# Fitting a nanobody to excinuclease ABC subunit A

An arginine on a helix of the target, excinuclease ABC subunit A, offers a binder both a positive charge to pair with and a long flank to lie against. The structures and binding outcomes here are all computed from modelled interfaces, not measured.

The target, possibly one domain of the protein: MIQSFRCKHTRLLFEGGYPPRFRGFKDTAIRKLTQLDAAQTLEFLRSPPGNQLGALKGDRKEQYSIRINSQFRLCFIWTNNGPTDVEIVDYHS

The starting nanobody: QVQLQESGGGLVQAGGSLRLSCAASGSTSRIIYAGWYRQAPGKQREFVAISTDRRIFYAGSVKGRFTISRDNAKNTVYLQMNSLEPEDTAVYYCNVLGNGGEYWGQGTQVTVSA

In silico complex, binder last:
Amino acid sequence: MIQSFRCKHTRLLFEGGYPPRFRGFKDTAIRKLTQLDAAQTLEFLRSPPGNQLGALKGDRKEQYSIRINSQFRLCFIWTNNGPTDVEIVDYHS
Amino acid sequence: QVQLQESGGGLVQAGGSLRLSCAASGSTSRIIYAGWYRQAPGKQREFVAISTDRRIFYAGSVKGRFTISRDNAKNTVYLQMNSLEPEDTAVYYCNVLGNGGEYWGQGTQVTVSA
């Protein structure tokens, strides 16, 4: 179960709002947030393979991500109580 | 491996109703989310509805006319489509996340005539 959000727009989307910045992928983001909220282990997030679950490096060391689309990822810290600091992040590059 | 089989598509006059079904075979006992997408010729696949344990979301164009539901005991997802319009003409795909992963059906054709 998601414990906290790092981004108010990500929290708003999860709570049933409609932040305009996520308009083009709202449905995919809702699916990924729903999976993340349901996850009881990190291993659950390896499926489907298109999630591309991975540990992050550099400034986001300690975090994991799963893919939303070619530009955006869902980032979080995994704890024993569930994911924290949940945020949709632009990874265009 | 889970397989999804859609049914209930067909030809209907504008203003009519159809009920789509999506049966999951070989699935686990838990559906985490289920949804419907559609694709009209020459267009991108678009979101129709998604059901989670917490909420149901609809595309704006179908809200009030379509209802998603599911029967977890039968591992089946439904889409009740009322007040159908020609713009609803598309191939409809079901989408399910279960404990074994995410799956997509092969699609069922819905055609709404004027």

Numbering is sequential along each chain, without an antibody scheme. That arginine, target Arg31, initially meets binder Tyr33, Tyr37, Ile50 and Glu102. Each candidate is built from the best design so far, the incumbent, and compared with it.

## CDR1 and CDR3

Does p.Arg30Leu/p.Asn99Arg weaken binding? Yes, predicted binding falls sharply. Binder Arg30 has no stable partner and Asn99 only grazes target Phe44. The candidate cannot be placed reliably, and those sparse contacts do not explain why.

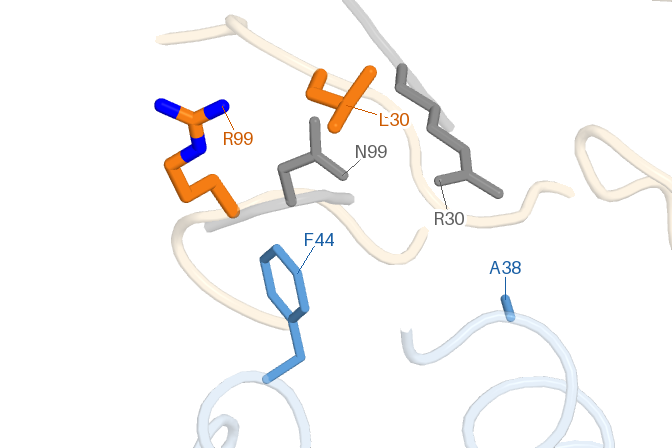
Substitutions p.Arg30Leu/p.Asn99Arg appear with old side chains in gray, new ones in orange, and target Ala38 and Phe44 in blue. Dashes in these pictures mark polar contacts in a single prediction; only those that persist from model to model count as bonds in the text.

Does binding survive p.Arg30Tyr/p.Tyr33Ser intact? No, it is predicted to weaken greatly, with no dependable pose. Binder Tyr33 lies against target Arg31 and Thr34, a surface serine is probably too small to cover, although position 30 may also contribute.

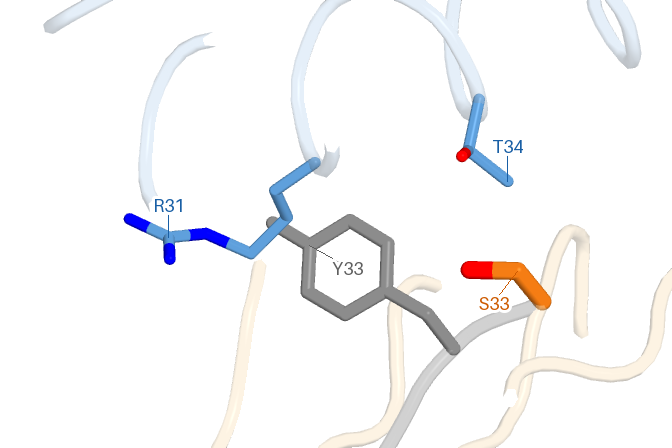
Substitution p.Tyr33Ser is shown with target Arg31 and Thr34.

Does p.Tyr33Asp/p.Gly98Ile gain or lose affinity? It loses much of its predicted affinity, and its placement is uncertain. Aspartate could in principle pair with target Arg31, but it lacks the ring's packing surface. Isoleucine also adds bulk where binder Gly98 just brushes target Phe44.

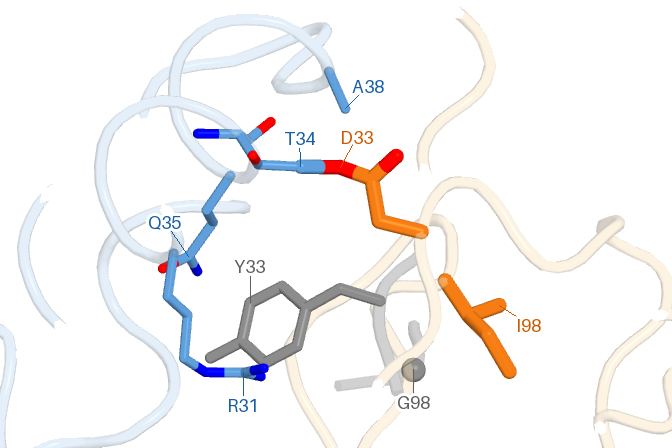
Substitutions p.Tyr33Asp/p.Gly98Ile are shown with target Arg31, Thr34, Gln35 and Ala38.

Is binding diminished with p.Tyr33Ala/p.Gly100Tyr? Yes, modelled binding is greatly diminished, and no clear pose emerges. Binder Gly100 only skims target Ser47 beforehand. The recurring loss of binder Tyr33 suggests that its ring matters, though it never changes alone. The starting design remains the incumbent.

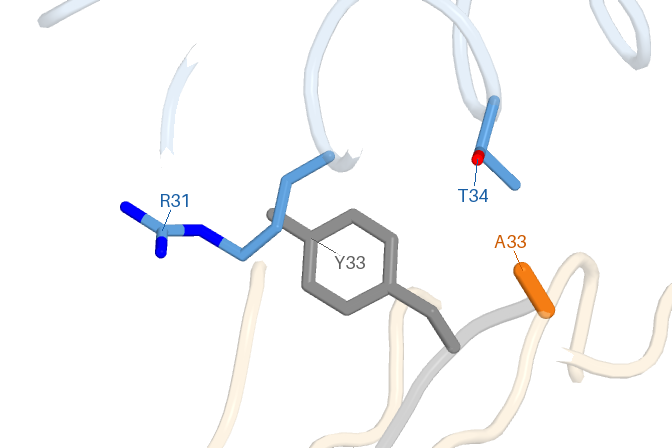
Substitution p.Tyr33Ala is drawn beside target Arg31 and Thr34.

## CDR2 and its neighbouring loops

Does p.Thr52Ser/p.Asn99Ser weaken binding? No, it strengthens predicted binding, and both substitutions carry forward. Without threonine's methyl group, binder position 52 retains little contact with target Thr34, while position 99 grazes target Ser47 instead of Phe44.

The nanobody shifts, bringing its Tyr33, Tyr37 and Phe47 against target Gln35, Arg31 and Ile30, respectively. That packing may outweigh the loss of contacts with target Asp27 and of the salt bridge from binder Arg54 to target Asp37.

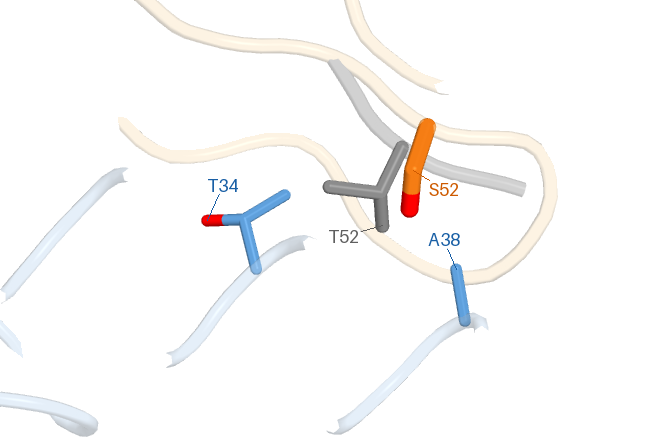
Substitution p.Thr52Ser appears with target Thr34 and Ala38, the old binder overlaid on the new pose.

Does binding survive p.Thr28Ser/p.Phe57Leu intact? Yes, and it is predicted to improve greatly, making this the incumbent. Binder position 28 has no lasting contact either way. Leucine keeps the ring's contact with target Gly16 but gives up Ile30. A smaller hydrophobic side chain may fit more easily here, though the contacts do not explain so large a gain.

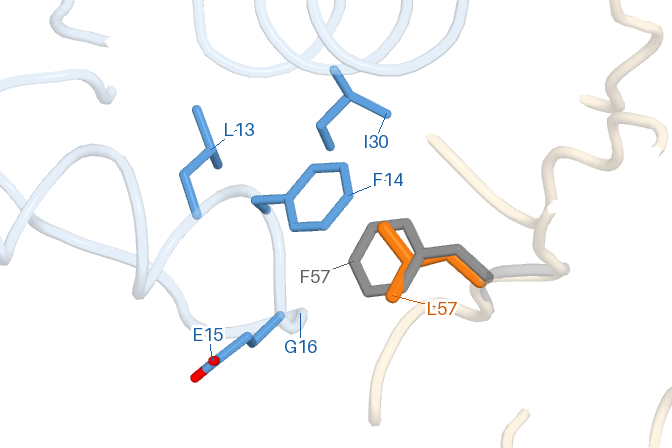
Substitution p.Phe57Leu is shown with target Leu13 through Gly16 and Ile30.

## Around the target's central helix

Does p.Arg30Ser/p.Leu97Arg gain or lose affinity? It loses predicted affinity heavily. Binder position 30 stays unengaged. In CDR3, Arg97 trades leucine's packing against target Gln35 and Pro48 for hydrogen bonds to the backbone of Phe44 and Ser47. Meanwhile, target Arg31 loses its hydrogen bond with binder Tyr37 and its packing with Ile50, which may cost more than the new bonds return.

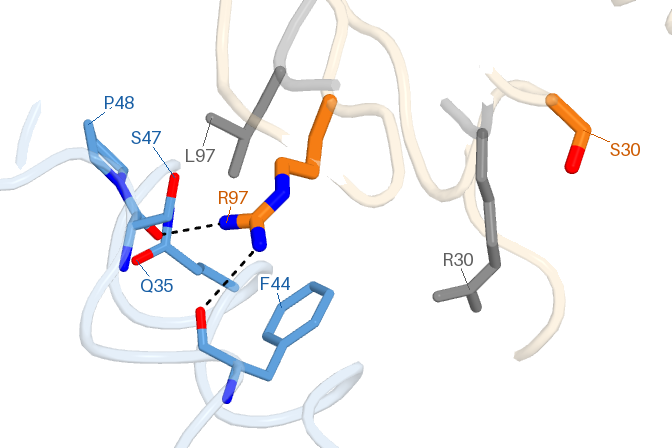
Substitutions p.Arg30Ser/p.Leu97Arg appear with target Gln35, Phe44, Ser47 and Pro48.

Is binding diminished with p.Ile50Arg/p.Leu97Thr? Yes, computed binding is much diminished. Binder Ile50 rests on target Ile30, Arg31 and Thr34, whereas arginine hydrogen-bonds to Thr34 and the Phe14 backbone. Binder Thr97 hardly reaches the helix, the pose shifts, and binder Tyr33 leaves target Arg31 and Gln35. The polar replacements seem a poor exchange for hydrophobic packing.

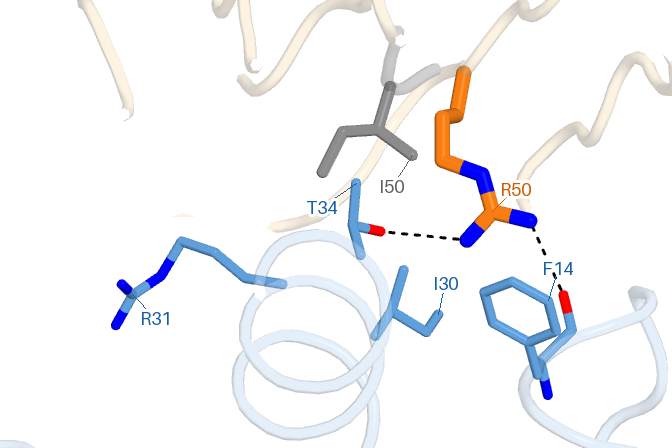
Substitution p.Ile50Arg is drawn with target Phe14, Ile30, Arg31 and Thr34.

Does p.Arg54Ile/p.Arg55Ser weaken binding? Yes, by a large predicted margin. In CDR2, Arg54 lies against target Met1, Asp37 and Ala38, and binder Arg55 hydrogen-bonds to target Thr34 and the Phe14 backbone. In a shifted pose, isoleucine settles on target Phe14 and Ile30 while serine scarcely meets Ile30. The arginines' reach and hydrogen bonding are probably missed.

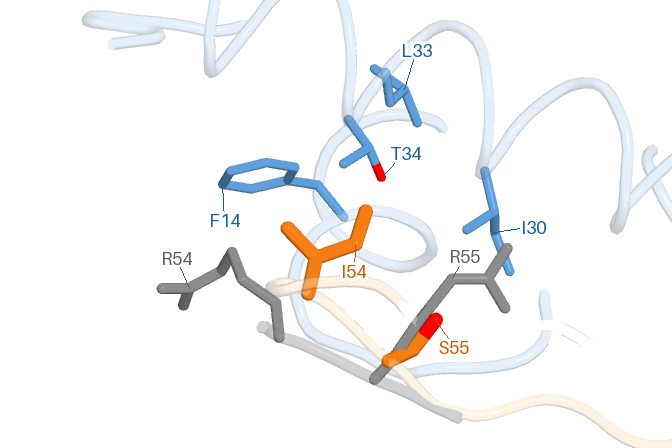
Substitutions p.Arg54Ile/p.Arg55Ser appear with target Phe14, Ile30, Leu33 and Thr34, the old binder overlaid on the new pose.

## Target Phe44 and the charged contacts

Does binding survive p.Ile32Val/p.Leu97Arg/p.Gly98Met intact? Yes, and predicted binding improves, so all three substitutions join the incumbent. Binder Val32 keeps isoleucine's contact with target Phe44, which binder Met98 now brushes. Binder Arg97 again leaves target Gln35 and Pro48 to hydrogen-bond with the backbone of Phe44 and Ser47, and binder Tyr33 gains a hydrogen bond to target Gln35.

Those same bonds accompany a large loss in p.Arg30Ser/p.Leu97Arg, so they cannot explain the gain alone. The arginine's value may depend on its companions.

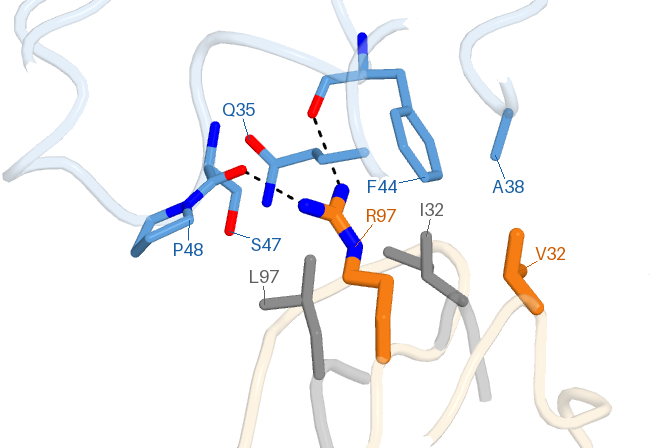
Substitutions p.Ile32Val/p.Leu97Arg are shown with target Gln35, Ala38, Phe44, Ser47 and Pro48.

Does p.Arg54Lys/p.Glu102Met gain or lose affinity? It loses a great deal of computed affinity. In the incumbent, binder Arg54 and Glu102 form salt bridges with target Asp37 and Arg31, respectively. The candidate sits differently, with lysine on target Phe14 and methionine on Ala38, Gln40 and Phe44. The charge pairs may therefore help orient the nanobody.

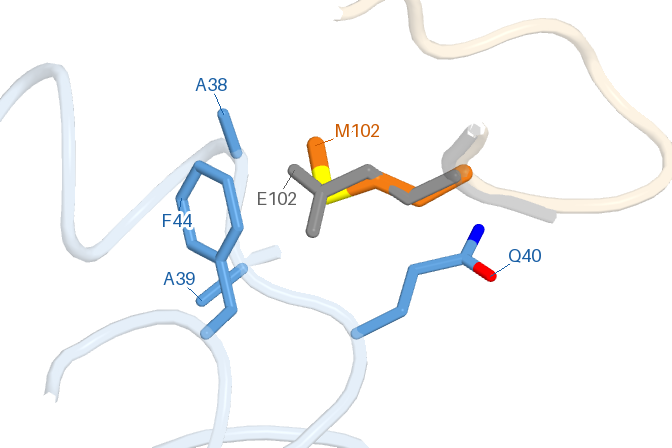
Substitution p.Glu102Met appears with target Ala38, Ala39, Gln40 and Phe44, the old binder overlaid on the new pose.

## The packing surface of CDR1 and CDR2

Is binding diminished with p.Ile50Val/p.Leu57Pro? Yes, it is expected to be far weaker. The shorter valine nearly loses isoleucine's contact with target Thr34, and proline gives up leucine's contact with Gly16. Hydrogen bonds from binder Tyr33 and Arg55 also disappear. Reduced reach is a plausible cause, as is proline's constraint on the backbone.

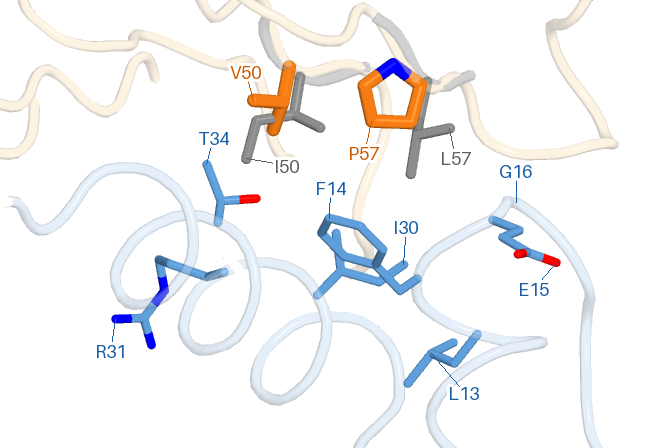
Substitutions p.Ile50Val/p.Leu57Pro are drawn with target residues including Gly16, Ile30 and Thr34.

Does p.Tyr33Phe/p.Arg54Tyr weaken binding? Yes, predicted binding drops steeply, leaving no trustworthy pose. Phenylalanine keeps the ring but lacks the hydroxyl for bonding to target Gln35, and neutral tyrosine cannot replace the salt bridge from binder Arg54 to target Asp37. Either loss could be responsible.

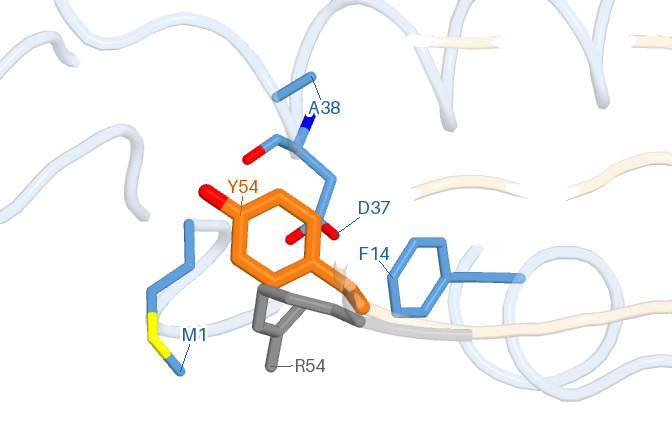
Substitution p.Arg54Tyr appears with target Met1, Phe14, Asp37 and Ala38, the candidate overlaid on the incumbent's pose.

Does binding survive p.Tyr33Phe/p.Arg54Val intact? No, modelled binding weakens greatly, and placement is again uncertain. Valine has neither the length nor the charge that binder Arg54 brings to target Met1 and Asp37. Because the hydroxyl at binder position 33 is also missing, the effects remain entangled.

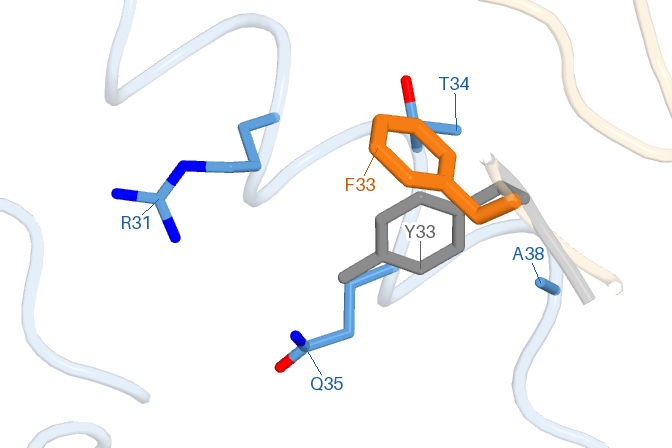
Substitution p.Tyr33Phe appears with target Arg31, Thr34, Gln35 and Ala38, the candidate overlaid on the incumbent's pose.

Does p.Val32Leu/p.Leu57Tyr gain or lose affinity? It loses predicted affinity, plainly but not drastically. Binder Leu32 still meets target Phe44. Tyrosine leaves target Gly16 for Phe14 and Ile30, hydrogen-bonding to the Phe14 backbone. Its bulk may unsettle the interface, since binder Phe47 loses target Ile30 and binder Tyr33 loses its bond to target Gln35.

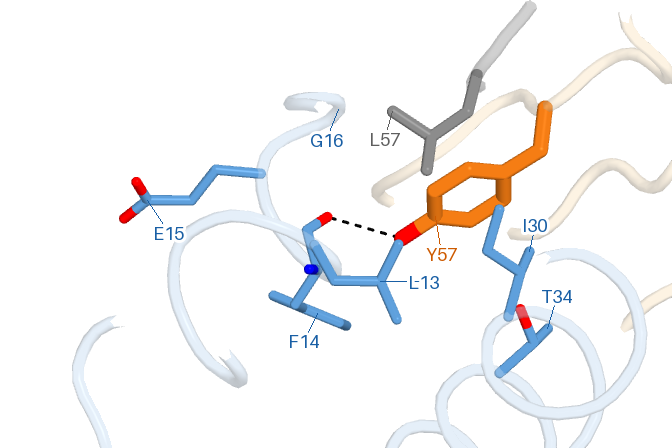
Substitution p.Leu57Tyr is shown with target residues including Phe14, Gly16 and Ile30.

Is binding diminished with p.Ile50Met/p.Leu57Thr/p.Arg97Ser? Yes, predicted binding is severely diminished, and the incumbent stays. The CDR2 substitutions reshape side chains that rest on target Thr34 and Gly16, while serine is probably too short to reproduce arginine's bonds to the backbone of target Phe44 and Ser47. Without a reliable pose, the cause stays open.

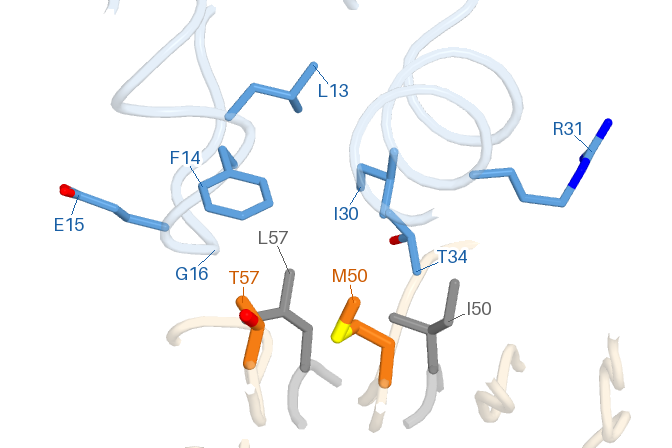
Substitutions p.Ile50Met/p.Leu57Thr are drawn with target residues including Gly16, Ile30 and Thr34.

## The whole interface

The best design carries p.Thr28Ser/p.Ile32Val/p.Thr52Ser/p.Phe57Leu/p.Leu97Arg/p.Gly98Met/p.Asn99Ser. Its interface is confidently modelled, and its predicted binding is far better than the starting design's.

Its sequence: QVQLQESGGGLVQAGGSLRLSCAASGSSSRIVYAGWYRQAPGKQREFVAISSDRRILYAGSVKGRFTISRDNAKNTVYLQMNSLEPEDTAVYYCNVRMSGGEYWGQGTQVTVSA

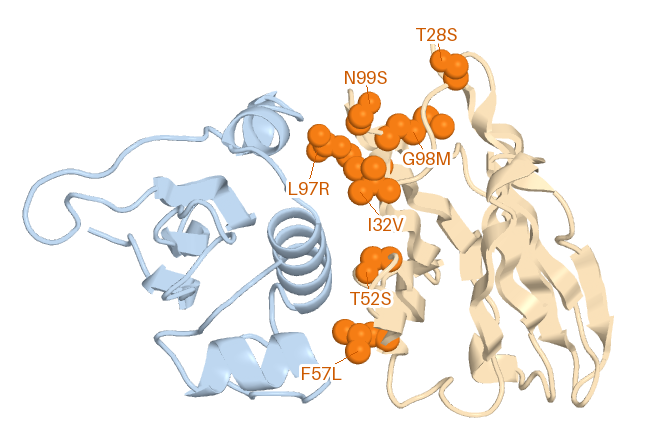
The final complex shows the target in pale blue, the binder in pale orange and side chains changed from the start as orange spheres.

The predictions favor packing along the target helix, flanked by complementary charges. Binder Tyr33 supplies a ring and hydroxyl at target Thr34 and Gln35, while framework Tyr37, Phe47 and Trp104 cover target Asp27, Ile30 and Arg31. Binder Glu102, Arg54 and Arg45 pair with target Arg31, Asp37 and Asp27, respectively, and binder Arg55 reaches target Phe14 and Thr34.

They also favor medium aliphatic side chains at binder positions 50 and 57, namely isoleucine and leucine. Near target Phe44 and Ser47, they favor a long hydrogen-bond donor, binder Arg97, when Val32 and Met98 accompany it.

Because substitutions always come in groups, these preferences are inferences. Within that limit, the predictions argue against replacing binder Tyr33, giving up the CDR2 arginines or Glu102, reshaping Ile50, or putting an aromatic ring, proline or threonine at position 57.